The target is a DUF86 domain-containing protein from Thermotogota.

Target sequence: MRSYVKYEKELEHEYREKLNEAKRLGDVGDVFVEYAFKLLKMVKPELDDSLIEDIAFDPENPKGYKLIENLRRELEEEFNSSDLPAILERMAKAAAHRYEHILKDNDRTDVFRKAP

Starting nanobody, numbered sequentially along the chain: EVQLLESGGGEVQPGGSLRLSCAASGFAFSSSPMSWYRQAPGKQREWVSTILLSGTTLYAESVKGRFTISRDNAKNTLYLQMSSLRAEDTAVYYCATPSGGGVFVGRRDNLYWGQGTLVTVKP

A model of the two together, with the target as the first chain:
């Protein structure tokens, strides 16, 4: 089984930093999508750039994310023969924790916030 | 509120160049990915290019090597430098950002769009 942990480690500091800087729920998803795609390009450099649109952050999903349509197919071999699924799940769970943190902060302050 | 205003479109000869601009306000521009899309008459809107938070740039195959996306965070402005223009590049060009959106439910459904700027490449 192949390991891509070196790519995960290379991105980890910046990824965590960007997650901590996220202020809105949507920003968390944007950070996850960018860094997940950066990881995937390290794993498979020939991935078409448009495939970034096939990554979804999904904090309601047990794994925290989905790979849609062509992207999942493009990565079939890597998913079945490496630790890539585990790495993506760790990244998604970190994003989901940040997402929940922002959500709870909004709940605690919503009594005093002016509606847009 | 999120506001995106494209400019710089016009008529150009084949092989010519144009630079599109997108003035942005109402969101944290410097912490948001930004994209260009285009829509030719009678066709669906298609993705052209994205600049990510890290500065990494992504391009559709049809424009790779001819178009350059860039941004100026101090001016809250996104750019698209277009060169070697072809008739098939004729379209309304839109800038877009997902970061101005609400609750996340798949990336593409949360995009905010400008009104567009028309690029016409003459025959």
């Amino acid at each position: 089984m192949r390991s891509y942990v070196k790519y995960e480690k290379e991105l980890e500091h910046e990824y965590r930093e960007k997650l901590n800087e996220a202020k809105r729920l949507g920003d968390v998803g944007d950070v996850f999508v960018e860094y997940a795609f950066k990881l995937l390009k390290m794993v498979k450099p020939e991935l078409d750039d448009s495939l970034i649109e096939d990554i979804a952050f999904d904090p309601e999903n047990p794994k925290g994310y989905k790979l849609i349509e062509n992207l999942r197919r493009e990565l079939e071999e890597e998913f079945n023969s490496s630790d890539l699924p585990a790495i993506l799940e760790r990244m998604a769970k970190a994003a989901a924790h940040r997402y929940e943190h922002i959500l709870k902060d909004n709940d605690r302050t919503d009594v005093f916030r002016k509606a847009p | 509120e999120v506001q995106l205003l494209e400019s710089g479109g016009g008529e150009v000869q084949p092989g010519g160049s144009l630079r599109l601009s997108c003035a942005a306000s109402g969101f944290a521009f410097s912490s948001s990915p930004m994209s260009w899309y285009r829509q030719a008459p009678g066709k669906q809107r298609e993705w052209v290019s994205t600049i990510l938070l890290s500065g990494t740039t992504l391009y559709a195959e049809s424009v790779k090597g001819r178009f350059t996306i860039s941004r100026d965070n101090a001016k809250n402005t996104l750019y698209l430098q277009m060169s070697s223009l072809r008739a098939e590049d004729t379209a309304v060009y839109y800038c877009a950002t997902p970061s101005g959106g609400g609750v996340f439910v798949g990336r593409r459904d949360n995009l905010y769009w400008g009104q567009g700027t028309l690029v016409t490449v003459k025959p």

Structures and outcomes here are computed, not measured: each change in binding is a prediction of how good the variant's interface is.

The first variant, with nanobody mutations P33A, S54N, F104I and R107G, is predicted to bind worse than the start. In CDR3, G107 trades arginine's packing against target E53 for backbone hydrogen bonds to target E53 and I55. Meanwhile, CDR2 loses backbone hydrogen bonds to target E34 and D49, which may outweigh the gains. The start remains the parent sequence, the design on which variants are built until one improves on it.

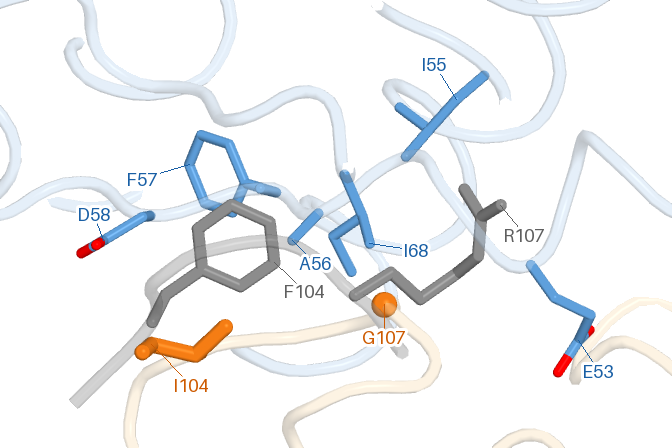
R107G and F104I near target E53, I55 and D58, with old side chains gray, new ones orange and target residues blue. Throughout, dashed lines are the polar contacts of just the one model drawn; the text follows the consensus of the predictions, so the two can differ.

With P33F, T56D, G102Y and G106P, computed binding goes up. In CDR2, D56 forms a salt bridge to target K38, which threonine only grazed, while F33 in CDR1 extends its packing from target D30 to E34. Y102 and P106 in CDR3 make light contact. The pose shifts, and binder R107 gains a salt bridge to target E53. The new charge pairs plausibly contribute, though no mutation is isolated. All four enter the parent sequence.

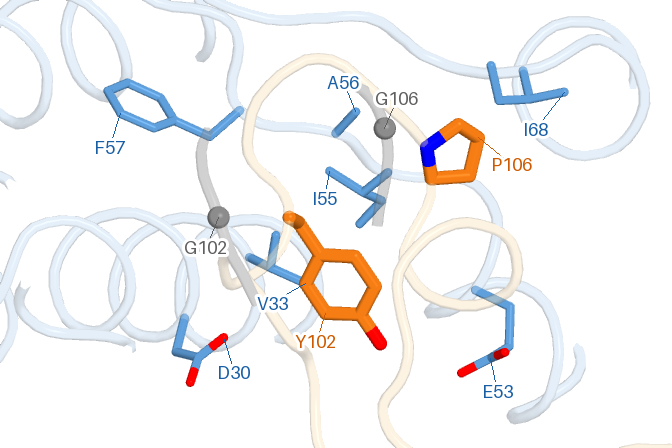
G102Y and G106P near target D30, E53, F57 and I68.

The combination S31H, D56E, S99F and R107K comes out behind in the prediction. Both charged replacements keep their charge but lose their salt bridges in a shifted pose: E56 sits near the like-charged target E34, and K107 lets go of target E53. New packing of F99 against target F112, R113 and K114 does not compensate.

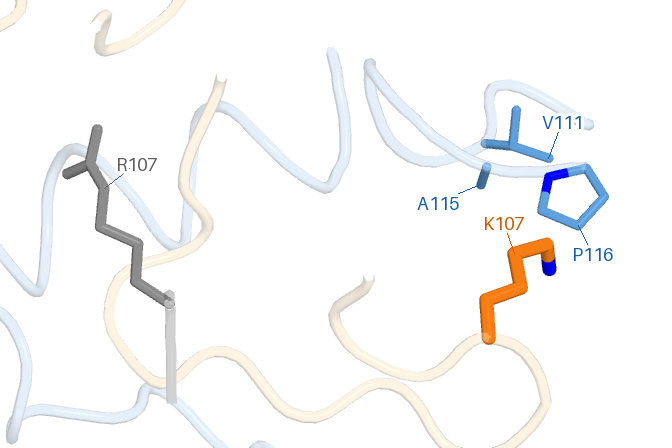
R107K with target V111, A115 and P116.

S31Y, F33Y, L52N and Y102M together are strongly disfavored by the calculation. The nanobody cannot be placed reliably, so its new contacts are unknown. In the parent sequence, F33 and L52 both rest against target E34, and more polar side chains may disturb that fit.

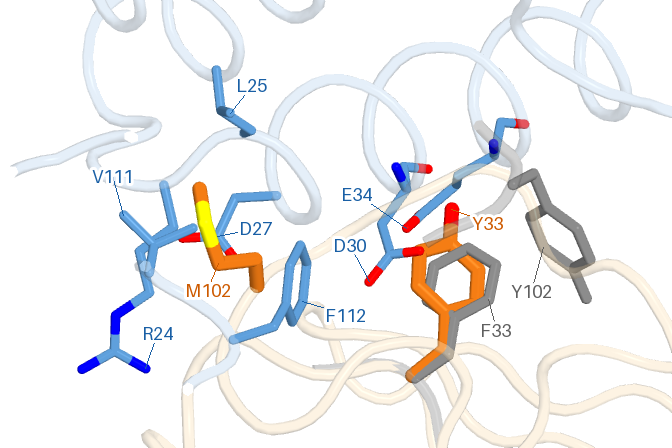
Y102M and F33Y, overlaid on the earlier pose, near target L25, D30 and E34.

Pairing S32D with R107Y is expected to hurt badly, and leaves the binding geometry uncertain. Tyrosine cannot keep the salt bridge to target E53, while D32 adds negative charge to CDR1 near target D27 and D30. Either could be a poor match for this acidic surface.

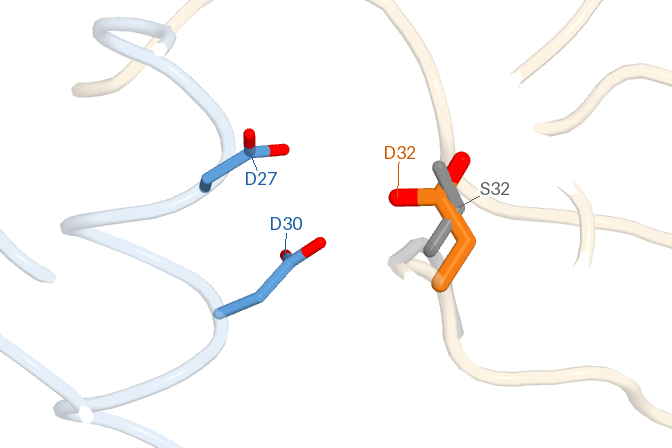
S32D near target D27 and D30.

Computed binding drops sharply with A28Y, S54Q, S99F and G101H. Binder S54 hydrogen bonds to target E34 through both backbone and side chain, whereas the longer Q54 lies against target K18 instead. Y28 finds target K23 and R24, but losing the CDR2 bonds may matter more.

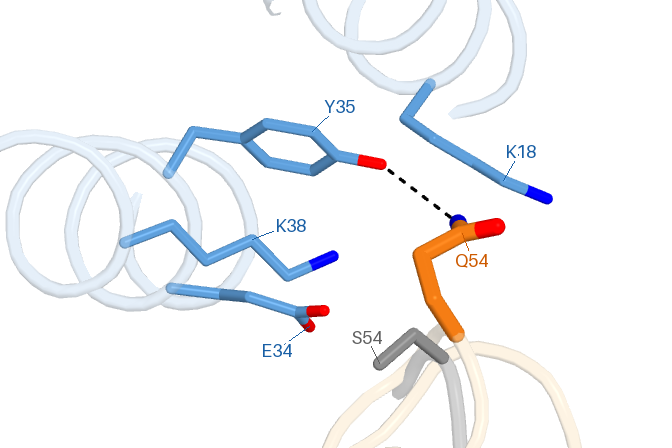
S54Q among target K18, E34, Y35 and K38.

A variant carrying D56T, Y102G, V103P and P106G is predicted to bind worse. Three of these mutations restore starting residues, and the salt bridges from binder position 56 to target K38 and from binder R107 to target E53 both disappear. That is consistent with those pairs being useful, although P103, which only skims the target, may share the blame.

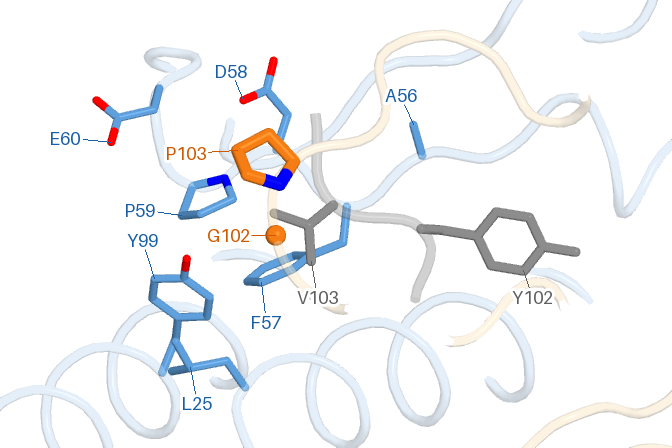
V103P and Y102G near target F57, P59 and Y99.

D56G, L58A, Y102W and Y112V come out far behind in the prediction, with no dependable placement. Glycine removes the charge that pairs with target K38, and alanine shortens the CDR2 leucine that sits against target F37, D49 and I52. Both are plausible costs.

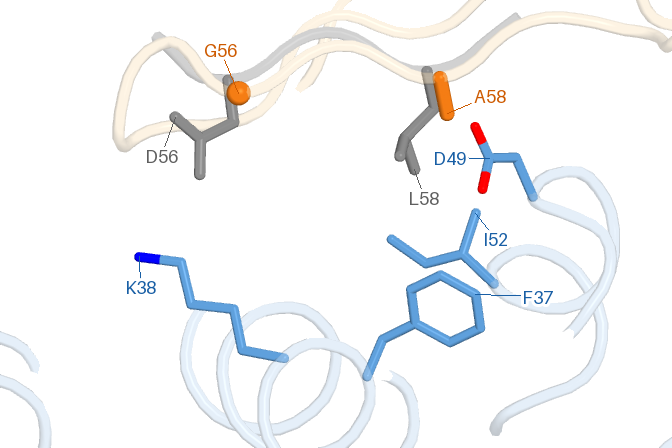
L58A and D56G near target F37, K38, D49 and I52.

The calculation also heavily disfavors F33R, L58R, G100F and G101Q. No trustworthy complex emerges to explain why. Arginine replaces two hydrophobic residues that lay against the target, and CDR3 loses two glycines that it may need in order to bend.

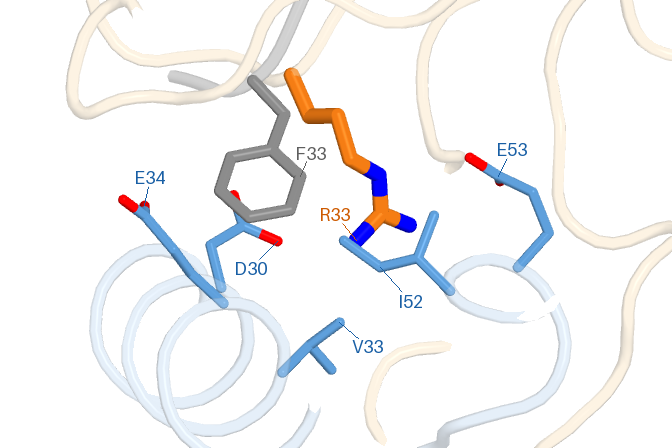
F33R near target D30, V33 and E34.

With L52N, S99F, G100V and P106K, computed binding falls steeply, and the pose is again unresolved. The variant gives up the leucine lying against target E34 and adds bulk at CDR3 positions that had little or no target contact, possibly distorting the loop.

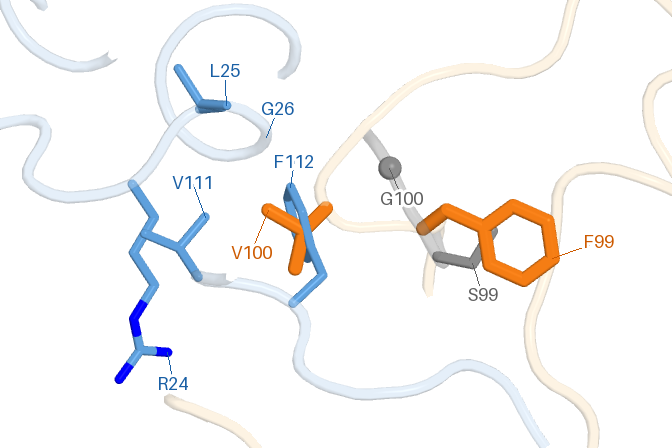
G100V and S99F, overlaid on the earlier pose, near target R24, L25 and G26.

F33Y, L58P, Y102L and R107S are predicted to make binding much worse. The new contacts cannot be read with confidence, but serine cannot form a salt bridge to target E53, and proline may disrupt the CDR2 strand facing target F37 and I52.

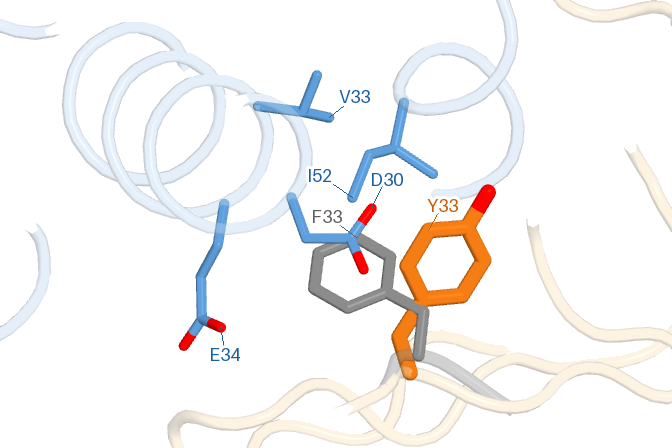
F33Y, overlaid on the earlier pose, near target D30, V33 and E34.

The pair F29V and V103R is favored by the calculation. Their own contacts do not explain it: binder position 29 has no lasting contact before or after, and R103, like the valine, only brushes the area around target F57. The effect may be indirect, since binder F33 gains a backbone hydrogen bond to target D30 and packing against target V33. Both mutations join the parent sequence.

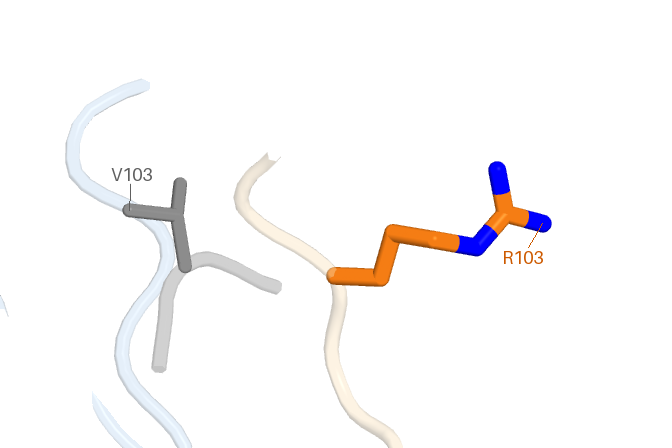
V103R, with no target residue close enough to draw.

A variant with F33N, L53N, L58W and F104Q falls far behind in the prediction. Binder F104 spreads across target A56 to D58, N61 and G64 to K66, whereas Q104 holds only D58. N53 loses leucine's contacts with target D30, V31 and E34, and the pose shifts. N33 and W58 still engage the target, but the lost hydrophobic packing is a likely cost.

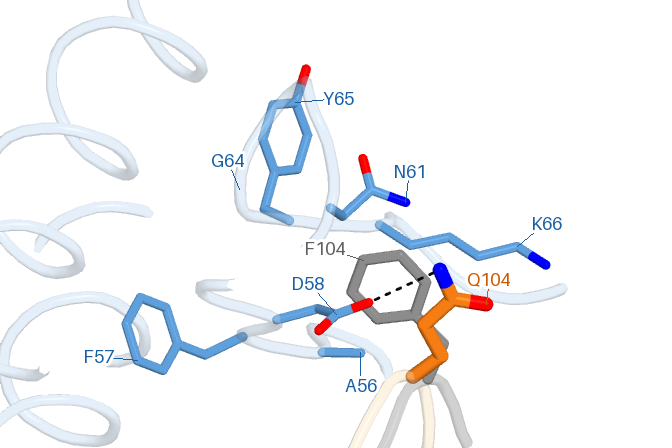
F104Q with target F57, D58, N61, Y65 and K66.

A28T, F33N, S54T and G101T are expected to help. N33 gives up the ring's contact with target V33 and E34 but adds a hydrogen bond to the backbone of target D30. T54 keeps a side-chain hydrogen bond to target E34 and exchanges the backbone bond for packing. T28 and T101 make no stable contact, though binder F27 and P98 now meet target R24 and G26, respectively. All four pass into the parent sequence, showing that F33N is acceptable in different company.

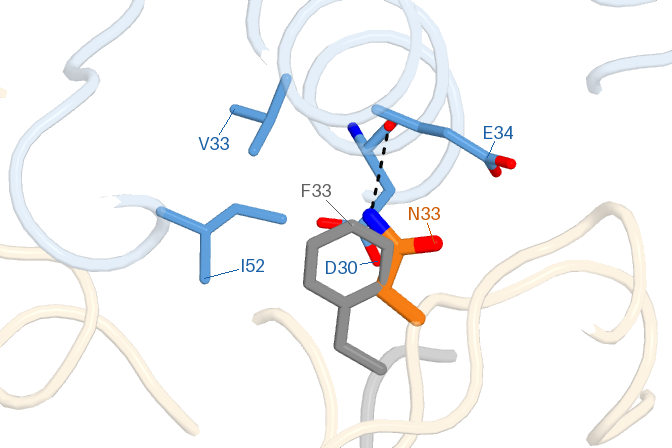
F33N beside target D30, V33 and E34.

Computed binding goes down with S31K, Y102R, V105T and R108S. In the current parent sequence, Y102 is well seated, hydrogen bonding to the backbone of target L25, G26 and G29 and lying against target F57, P59 and Y99. R102 keeps none of this in the shifted pose. S108 also loses the salt bridge to target D54, and K31 the hydrogen bond to target D27.

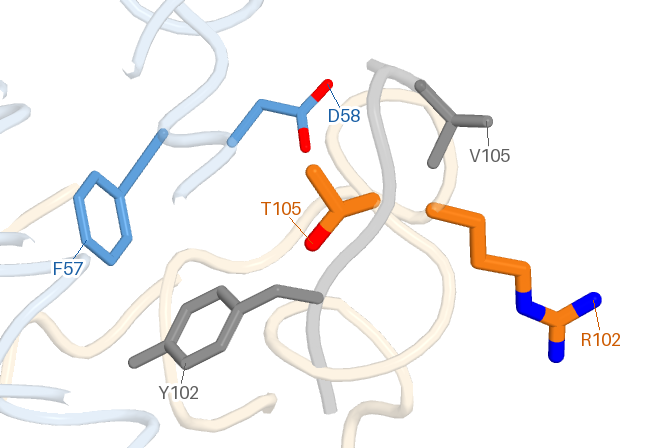
Y102R and V105T near target F57 and D58.

The CDR3 mutations R103I, V105Y, R107N and R108N are expected to hurt greatly. R107 and R108 supplied salt bridges to target D30, E53 and D54, and neither neutral asparagine holds any contact. I103 and Y105 remain peripheral as the pose moves, so the lost charge pairing is the likeliest cause.

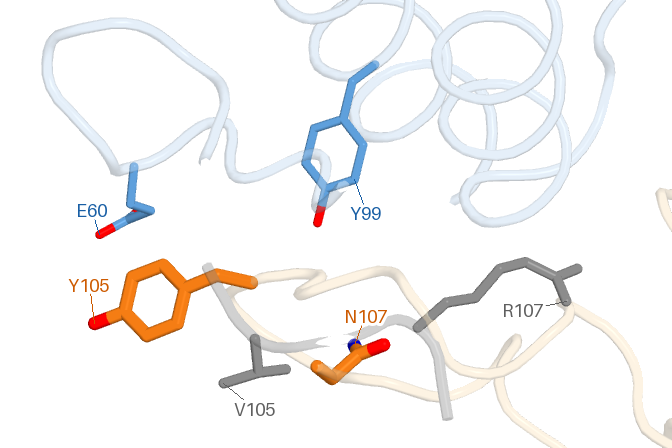
V105Y and R107N with target E60 and Y99.

The variant with L58Y and V105M is predicted to bind far worse. Y58 meets the same target residues as leucine, and M105 stays marginal, so local contacts explain little. Elsewhere, binder Y37 loses packing against target E53, and binder Y102 loses hydrogen bonds to target G26 and G29, suggesting a disturbance across the interface.

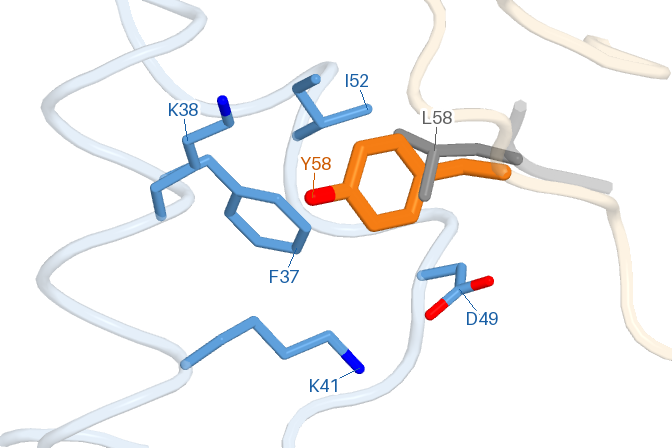
L58Y among target F37, D49 and I52.

L58A with Y102L is strongly disfavored by the calculation. A58 still reaches target D49 but not the hydrophobic F37 and I52. L102, lacking tyrosine's ring and hydroxyl, loses the hydrogen bonds to the target backbone and only grazes target L25 and Y99. Binder F104 also slips off target A56 and F57.

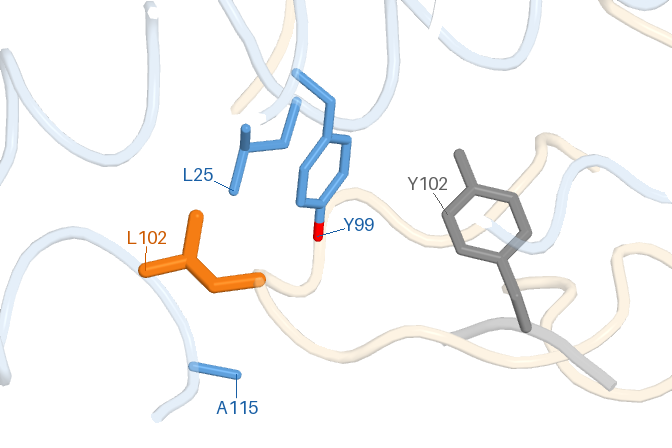
Y102L near target L25, Y99 and A115.

The best design carries A28T, F29V, P33N, S54T, T56D, G101T, G102Y, V103R and G106P. It is predicted to bind far better than the start, with a confidently modelled interface.

Final sequence: EVQLLESGGGEVQPGGSLRLSCAASGFTVSSSNMSWYRQAPGKQREWVSTILLTGDTLYAESVKGRFTISRDNAKNTLYLQMSSLRAEDTAVYYCATPSGTYRFVPRRDNLYWGQGTLVTVKP

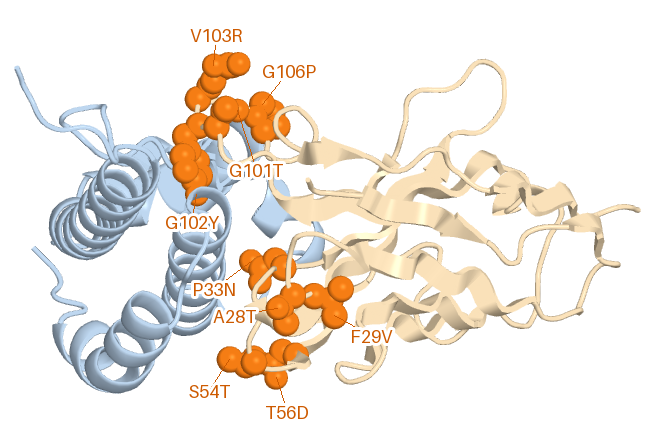
The final complex, with the target pale blue, the binder pale orange and side chains that differ from the start as orange spheres.

The predictions favor a binder that answers this largely acidic surface with well-placed charges and hydrogen bonds. Arginines at binder positions 107 and 108 pair with target D30, E53 and D54, framework K64 with target D49, and an aspartate at binder 56 with target K38. Small polar side chains suit binder positions 31 to 33, facing target R24, D27 and D30, and a serine or threonine suits 54, facing target E34.

For packing, they favor binder leucines at 52 and 53 near target V31 and E34, and at 58 against target F37 and I52. Framework Y37 and W47 meet target E53. In CDR3, a tyrosine at 102 bonds to the target backbone around G26, and a phenylalanine at 104 covers the patch around target D58 and Y65.

The predictions argue against replacing binder L58, Y102 or R107, since every variant that does so comes out behind. Longer side chains at binder 54 or 56, an acid at 32 and phenylalanine at 99 also appear only in disfavored variants. Because every mutation arrives with others, these preferences are inferences from combinations.